Engineer: How does an antibody grip a site where methionines, leucines and a tryptophan lie among charged side chains and exposed backbone? It has to cover the greasy parts without stranding the polar ones. The target is a bacterial PhnB-like domain-containing protein.

Its sequence: MSGKIITAEFTLNGQKFLALDGGPYFHFNEAISMTLECENQQEIDYYWEKLSHVKEAEQCGWVKDQFGLSWQIVPHNMAELLQTEAQMKALMKMKKIVIRELENAGK

The starting antibody Fv: VH: QVQLQQSGPRLVRPSQTLSLTCAISGDSISKFLFLSSWIRQSPSRGLEWLGRTYGSSSGRNEYAVSVKSRITVNPDTSRNQFTLQLNSVTPEDTALYYCAREFIYGGFHGIFYWGQGTLVTVSS VL: QSALTQPASVSGSPGQSITISCTGTSSDIGGYNYVTWYQQHPDKAPKVLLYYVNRRGSGVSSRFSGSKSGNTASLTISGLQAEDQADYHCSSVASDGRWVFGGGTKLTVL

The two are predicted to dock like this:
């Protein structure tokens, strides 16, 4: 593996993480994902822009980053926003979660 | 609006293969939180889940034990559709066949979209 | 044979409450909260009525409620109306990830 080993360090909620580019031999899958609970739409928008790398993986608040790791970018009150089938079907159509659309579907 | 449209023959002879197609509009078969499945309904057996295929290119499928030896469910991502093949049919396979989309999210698992149904008669 | 047991038929008069049972095992209804109820009128596809035991589907009246206890799920329809005359199906996911269905219940509104 020539010249492409990349180490990335980041912090979420005070927890330090270290990511290593292990080359092409091992792959993440969707059985494991990191969940980011966001306070508002601006925070959702921010993490979506920073983390989403694979456009085809964008679905129902899910993104896949440049390392192939899956993230769920969701509002902190998602359980309250997903009480009805109408809200569930609204979510089914989303890539990035739009809080207002879930609230409107619940009416 | 997501719609499932079914097509395929309505009469099949015993020992032949039953083949049905389900076309998805308004959504992608490739979405990994969705599963594409076939369910049939008869007066004697009620609703029976037959099997599913996953939205990813992994080719993973799961089938009901009662039909496992005779069934194949195949996705066709280029046409946004999926098929049912049921081999060696008998009159007991006469049923109303539905395609469906299952959704898995945050601990929920449900069947939220159904096709219109295709009545398939198996008779000599 | 269906994997879940429902009564074949039930009847009630307008305004009454009725309950339809769905009995499975600890490997399906008893072990998980995937109980789904469907309403089916003649010549129509099944429509989700309740999912996740007691969550109402789109446009479903609050007259429809669900519960479970042990290996038995229940659908209750209060204030019975003529339009409720239909077939009712229950389902769950078993421990192997496969769906199992009840045999269906024909509700007659008298």
């Amino acid at each position: 593996m020539s010249g492409k080993i990349i180490t990335a360090e980041f912090t979420l909620n005070g927890q330090k993480f270290l990511a290593l580019d292990g080359g092409p031999y091992f792959h993440f899958n969707e059985a494991i994902s990191m969940t980011l609970e966001c306070e508002n739409q601006q925070e959702i928008d921010y993490y979506w822009e920073k983390l989403s790398h694979v456009k085809e993986a964008e679905q129902c608040g899910w993104v896949k980053d440049q390392f192939g790791l899956s993230w769920q970018i969701v509002p902190h009150n998602m359980a309250e926003l997903l009480q009805t089938e109408a809200q569930m079907k609204a979510l089914m159509k989303m890539k990035k979660i739009v809080i207002r659309e879930l609230e409107n579907a619940g009416k | 609006q997501v719609q499932l449209q079914q097509s395929g023959p309505r009469l099949v002879r015993p020992s032949q293969t039953l083949s049905l197609t389900c076309a998805i509009s308004g959504d992608s078969i490739s979405k990994f939180l969705f599963l594409s499945s076939w369910i049939r309904q008869s007066p004697s057996r009620g609703l029976e889940w037959l099997g599913r295929t996953y939205g990813s290119s992994s080719g993973r499928n799961e089938y009901a034990v009662s039909v496992k030896s005779r069934i194949t469910v195949n996705p066709d991502t280029s046409r946004n559709q999926f098929t049912l093949q049921l081999n060696s049919v008998t009159p007991e396979d006469t049923a109303l066949y539905y395609c469906a989309r299952e959704f898995i999210y945050g601990g929920f698992h449900g069947i939220f979209y159904w096709g219109q149904g295709t009545l398939v008669t198996v008779s000599s | 044979q269906s994997a879940l047991t429902q009564p074949a038929s039930v009847s009630g008069s307008p305004g009454q409450s009725i309950t339809i049972s769905c009995t499975g095992t600890s490997s399906d209804i008893g072990g998980y909260n995937y109980v789904t109820w469907y309403q089916q009128h003649p010549d129509k596809a099944p429509k989700v009525l309740l999912y996740y035991v007691n969550r109402r589907g789109s446009g479903v009246s609050s007259r429809f409620s669900g519960s479970k206890s042990g290996n038995t799920a229940s659908l209750t329809i209060s204030g019975l109306q003529a339009e409720d005359q239909a077939d009712y199906h229950c389902s769950s996911v078993a421990s192997d990830g496969r769906w199992v269905f009840g045999g269906g219940t024909k509700l007659t509104v008298l």

Analyst: Every structure and effect here is predicted, and nothing rests on measured binding. HC and LC mark the antibody's heavy and light chains, each numbered sequentially. The reference is the best design so far.

Engineer: HC Leu33 lies against target Gln59, Cys60 and Trp62, with a backbone hydrogen bond to Gln59, and LC Ser58 bonds to target Glu85. Would HC L33S with LC S58K change predicted binding?

Analyst: Yes, it is far weaker, so the start remains the reference. No reliable binding pose emerges. Losing leucine's hydrophobic bulk may hurt, but either substitution could be responsible.

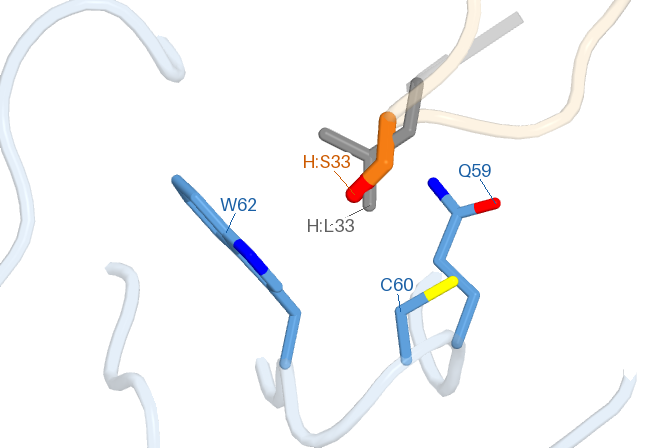
HC L33S, with the old side chain gray, the new one orange, and target Gln59, Cys60 and Trp62 blue. The close-ups each come from a single predicted structure, whose polar contacts are dashed; the description keeps to bonds found in a majority of the models.

Engineer: In the framework, LC Tyr51 hydrogen-bonds to the backbone of target Thr84 and Glu85, while LC Arg56 in CDR-L2 grazes Glu85. What do LC Y51F and R56K do to computed affinity?

Analyst: They raise it, and both carry forward. LC Phe51 rests against target Thr84, Glu85 and Met88, and LC Lys56 bonds backbone to backbone with Glu85. HC Tyr105 also gains a hydrogen bond to target Cys60. Dropping the hydroxyl may let the ring settle closer, though the credit cannot be divided.

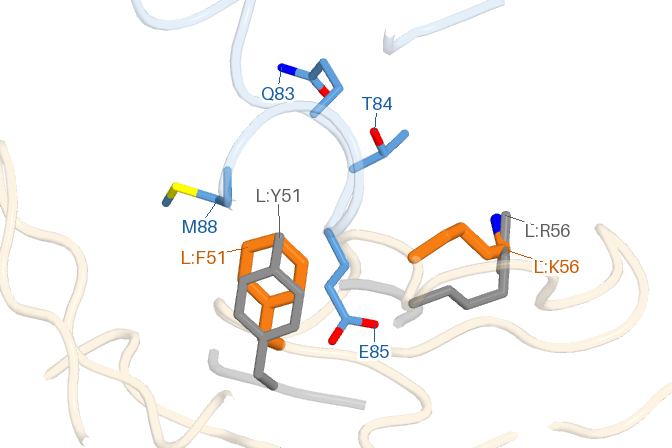
LC Y51F and R56K beside target Gln83, Thr84, Glu85 and Met88.

Engineer: In CDR-H3, HC Phe108 touches target Leu82 and Met88, and HC Tyr113 touches target Lys89 and Met92. Is HC F108I with Y113E worth pursuing?

Analyst: Yes, it is predicted to bind better and becomes the reference. HC Ile108 keeps only target Met88 and HC Glu113 only target Met92, while HC Phe112 now reaches Met88. Smaller neighbours may give that ring room, but the contacts do not clearly explain the gain.

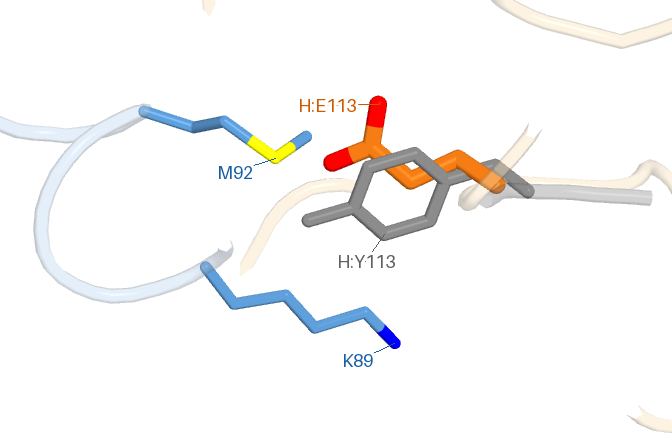
HC Y113E near target Lys89 and Met92.

Engineer: LC Arg98 in CDR-L3 has no lasting target contact. With LC R98K, is modelled binding tightened or loosened?

Analyst: Seemingly neither, so the reference stands. Lysine keeps the charge and likewise stays off the target.

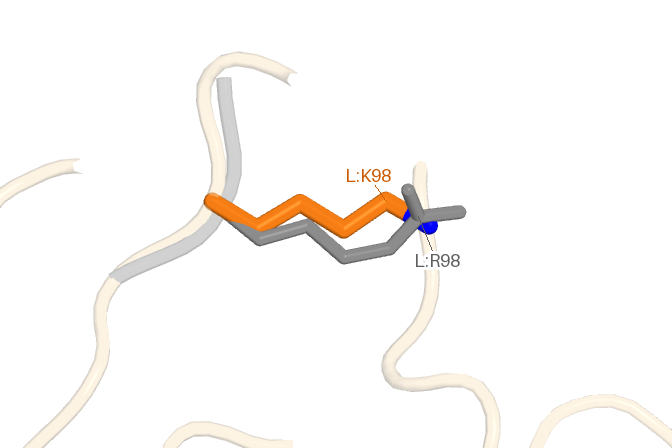
LC R98K, with no target residue close enough to draw.

Engineer: HC Phe32 in CDR-H1 contacts target Glu30, Gln59 and Trp62, and LC Lys56 bonds to the backbone of target Gln83 and Glu85. Is HC F32K with LC K56N a predicted improvement or regression?

Analyst: A regression, and it is set aside. LC Asn56 keeps those bonds. HC Lys32 forms a salt bridge with target Glu30 but leaves Trp62, which suggests that a charge pair may not repay lost aromatic packing.

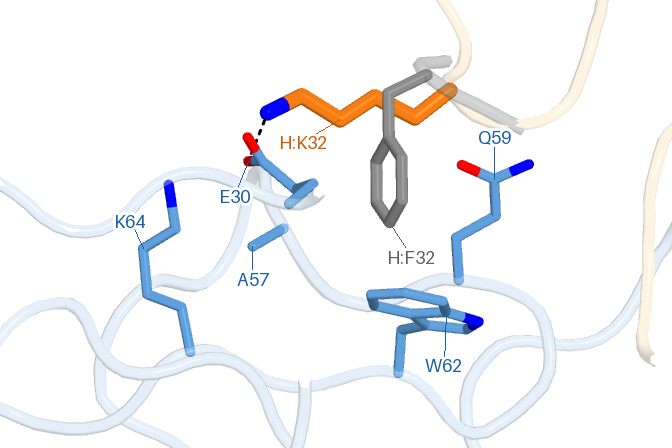
HC F32K among target Glu30, Gln59 and Trp62.

Engineer: HC F32L replaces that same ring, and LC S58R replaces a serine bonded to target Glu85 through both backbone and side chain. Is this pair expected to bind more tightly than the reference?

Analyst: No, far less tightly. HC Leu32 stops packing against target Gln59, and LC Arg58 touches target Glu85 without the side-chain bond. Either loss could matter.

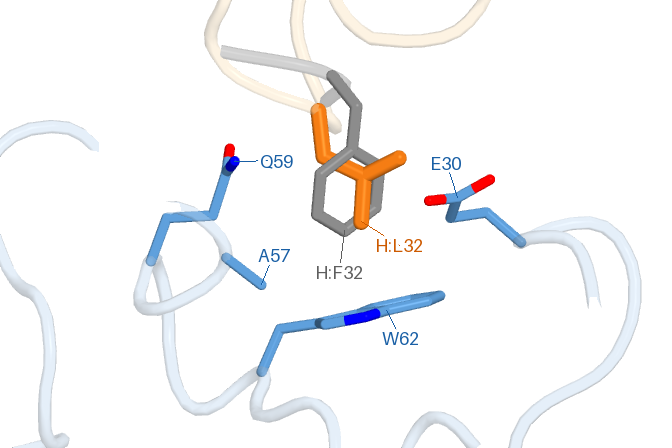
HC F32L beside target Glu30, Gln59 and Trp62.

Engineer: LC Gly57 only brushes target Glu85. Would LC G57Y, together with HC F32N at the ring beside target Trp62, alter predicted binding?

Analyst: Yes, it is much weaker, with no dependable placement of the antibody. A small amide may cover tryptophan poorly, and tyrosine may crowd CDR-L2, but the effects are entangled.

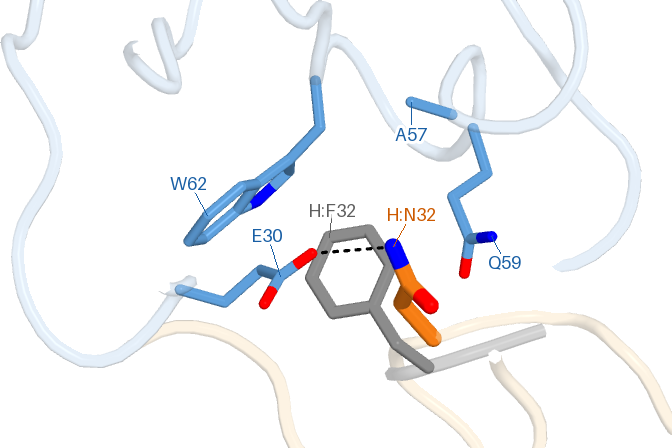
HC F32N near target Glu30, Gln59 and Trp62.

Engineer: HC Tyr105 bonds to the backbone of target Cys60 and nestles against Met78, Leu82 and Leu91. HC Phe112 covers target Glu85, Met88 and Met92. What do HC Y105G and F112M do to modelled affinity?

Analyst: They lower it. HC Gly105 scarcely reaches target Met88, and HC Met112 packs only against target Met92, although its backbone bond to Lys89 survives. Less buried hydrophobic surface is the likely cause.

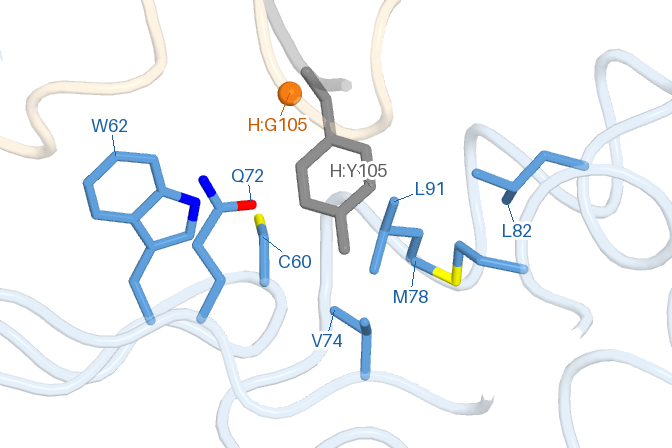
HC Y105G with target Cys60, Met78, Leu82 and Leu91.

Engineer: HC Phe103 in CDR-H3 sits among target Cys60, Met88, Leu91 and Met92. Is HC F103G worth pursuing?

Analyst: No, it is predicted to bind far worse, and no trustworthy pose results. Glycine probably leaves a hydrophobic cavity and may also make the loop floppier.

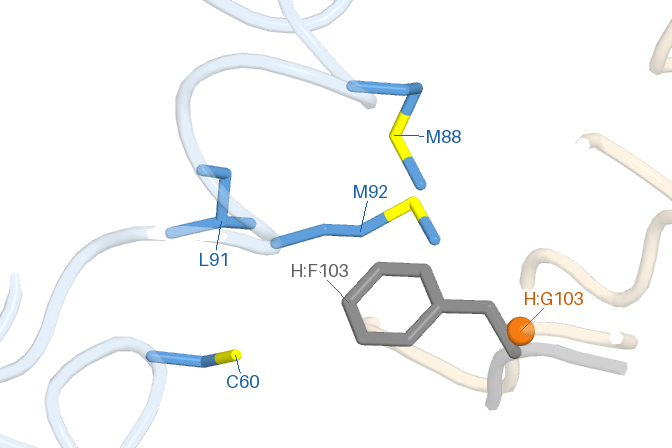
HC F103G amid target Cys60, Met88, Leu91 and Met92.

Engineer: LC G57S adds a small side chain where glycine skims target Glu85. Does computed binding tighten or loosen?

Analyst: It loosens greatly, by the look of it. LC Ser57 touches target Glu85, but HC Phe112 loses that residue, LC Phe51 loses target Thr84, and HC Tyr105 loses its bond to target Cys60. The loop may need glycine's small size or backbone freedom.

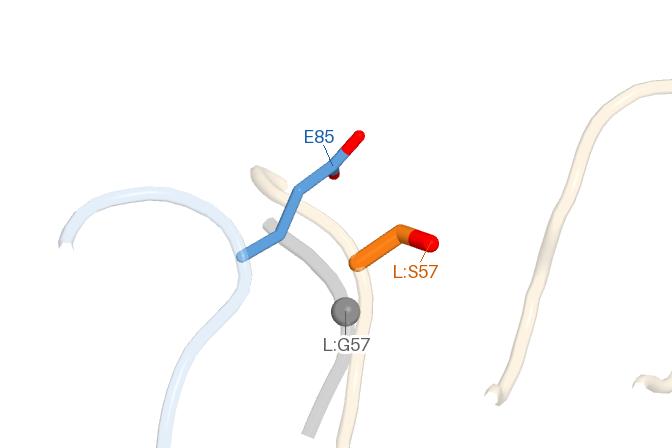
LC G57S next to target Glu85.

Engineer: HC Arg101 hardly meets target Met92, while LC Arg55 bonds to the backbone of target Leu82 and leans on Gln83. Is HC R101N with LC R55D an improvement or a regression?

Analyst: A large predicted regression, with no credible pose. Aspartate cannot donate a hydrogen bond to a backbone carbonyl as arginine can, though the HC substitution might also disturb CDR-H3.

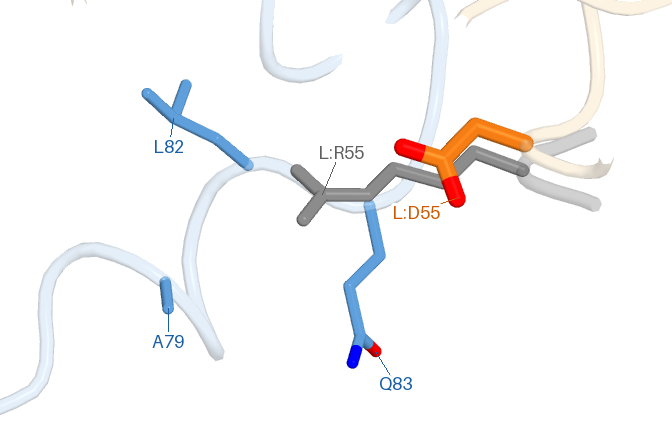
LC R55D near target Ala79, Leu82 and Gln83.

Engineer: HC Leu33 has its backbone bond to target Gln59 and its packing against Gln59, Cys60 and Trp62. Is HC L33P expected to bind more tightly than the reference?

Analyst: No, far less tightly. HC Pro33 still touches target Gln59 and Cys60, but loses Trp62 and the bond. Proline has no backbone NH and less reach, which plausibly explains both losses.

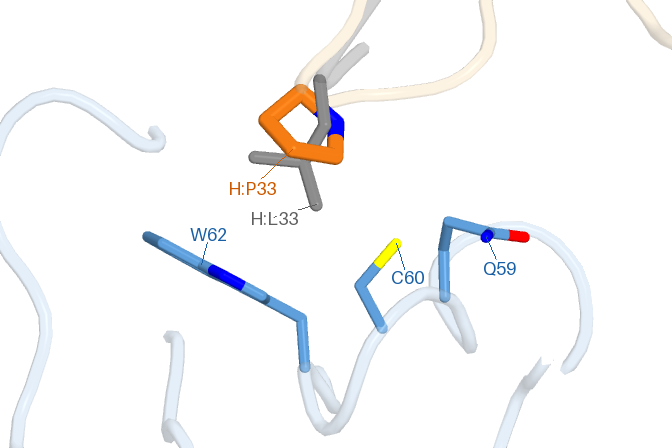
HC L33P against target Gln59, Cys60 and Trp62.

Engineer: Neither HC Ser56 in CDR-H2 nor LC Tyr32 in CDR-L1 steadily touches the target. Would HC S56T with LC Y32S bind any differently?

Analyst: No, predicted binding is essentially unchanged, and neither is kept. The new residues also make no regular contact.

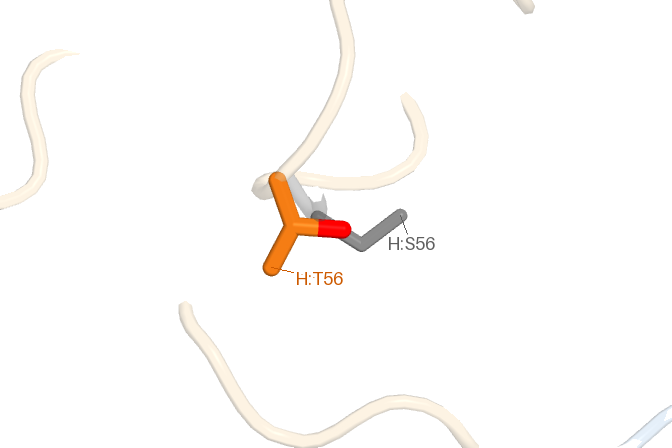
HC S56T, with no target residue near enough to show.

Engineer: What does LC G57N, at the glycine grazing target Glu85, do to computed affinity?

Analyst: It lowers it sharply. LC Asn57 makes its own hydrogen bond to target Glu85, while LC Lys56 and Ser58 lose theirs. As with serine, adding a side chain seems to disrupt the surrounding fit.

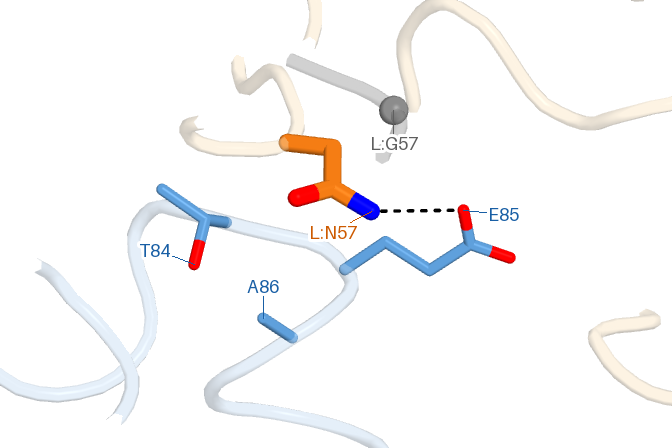
LC G57N beside target Thr84, Glu85 and Ala86.

Engineer: HC F32M replaces the ring on target Glu30, Gln59 and Trp62, and HC R101Y replaces the arginine brushing target Met92. Is that design worth pursuing?

Analyst: No, it is predicted to bind worse. HC Met32 keeps those neighbours but loses the backbone bond to target Gln59, and HC Tyr101 makes no stable contact. HC Glu113 trades target Met92 for a salt bridge with Lys89. A flexible chain may be a poor stand-in for a flat ring, though neither substitution is isolated.

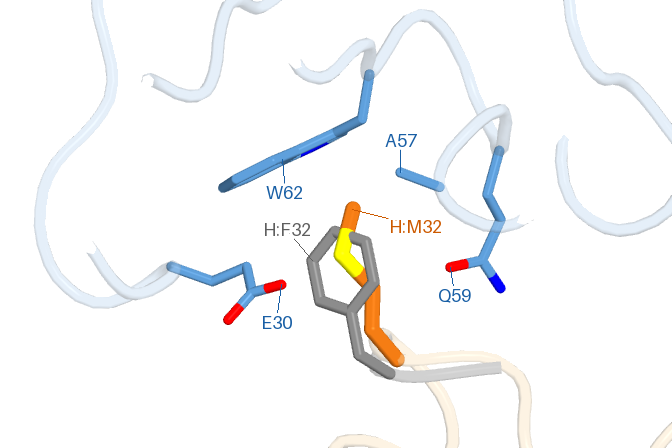
HC F32M among target Glu30, Gln59 and Trp62.

Engineer: HC Gly106 in CDR-H3 has no persistent target contact. With HC G106R, is modelled binding tightened or loosened?

Analyst: Tightened, and this becomes the reference. HC Arg106 hydrogen-bonds to target Gln72 and lies against Val74. Its length apparently reaches unused surface, outweighing the loss of a bond from HC Lys31 to target Met92.

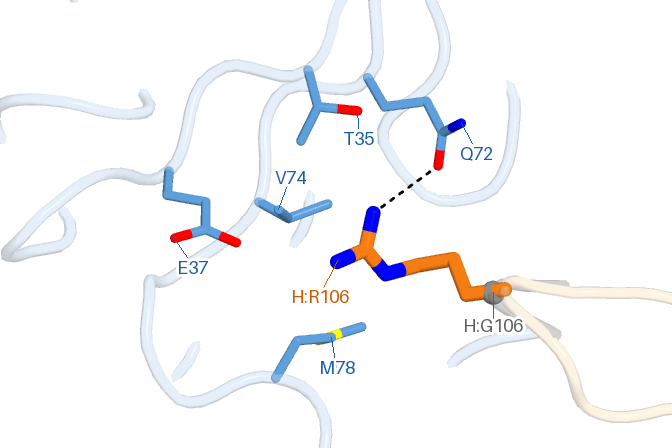
HC G106R with target Glu37, Gln72 and Val74.

Engineer: HC R106Q changes that arginine, and HC F103M changes the ring among target Cys60, Met88, Leu91 and Met92. Together, are they an improvement or a regression?

Analyst: A large regression in predicted binding. HC Met103 loses target Met88, and HC Gln106 keeps the bond to target Gln72 but loses Val74. Both give up nonpolar contact, so either may contribute.

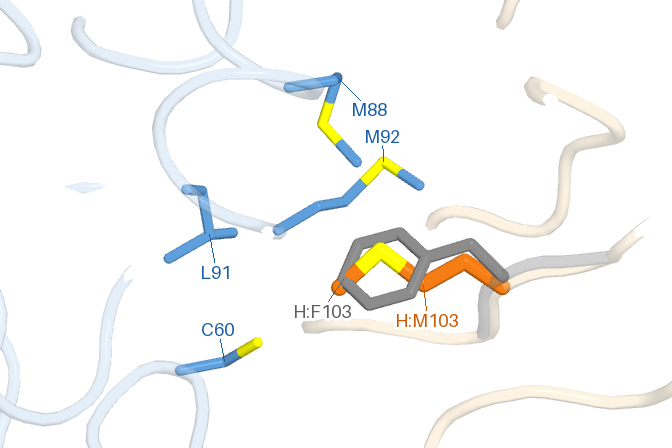
HC F103M amid target Cys60, Met88, Leu91 and Met92.

Engineer: Which design comes out best overall?

Analyst: The one carrying HC G106R, F108I and Y113E with LC Y51F and R56K. It is predicted to bind far better than the start, with a confidently modelled interface.

Its sequence: VH: QVQLQQSGPRLVRPSQTLSLTCAISGDSISKFLFLSSWIRQSPSRGLEWLGRTYGSSSGRNEYAVSVKSRITVNPDTSRNQFTLQLNSVTPEDTALYYCAREFIYRGIHGIFEWGQGTLVTVSS VL: QSALTQPASVSGSPGQSITISCTGTSSDIGGYNYVTWYQQHPDKAPKVLLFYVNRKGSGVSSRFSGSKSGNTASLTISGLQAEDQADYHCSSVASDGRWVFGGGTKLTVL

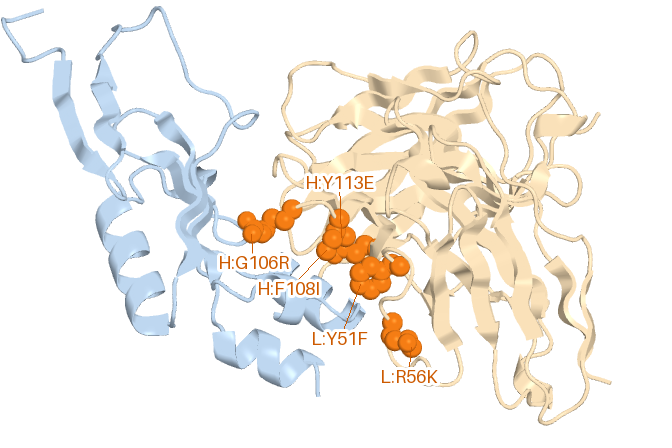
The final complex, with the target pale blue, the binder pale orange and side chains that differ from the start as orange spheres.

Engineer: So what does this target want from a binder?

Analyst: The predictions favor aromatic rings at HC 103, 105 and 112 over the target's methionine-rich surface, with the clearest evidence for HC Phe103. They favor HC Phe32 and Leu33 against target Gln59 and Trp62, and a long hydrogen-bond donor, arginine, at HC 106. Isoleucine at HC 108 and glutamate at HC 113 do better, as a pair, than the original rings.

Along target Leu82 to Glu85, they favor LC Phe51 for packing, hydrogen bonds from LC Arg55, Ser58 and the Lys56 backbone, and glycine at LC 57. They argue against stripping the central rings, putting proline at HC 33 or adding a side chain at LC 57. A new hydrogen bond or salt bridge is no assurance of better predicted binding when it costs the packing or backbone bonds around it.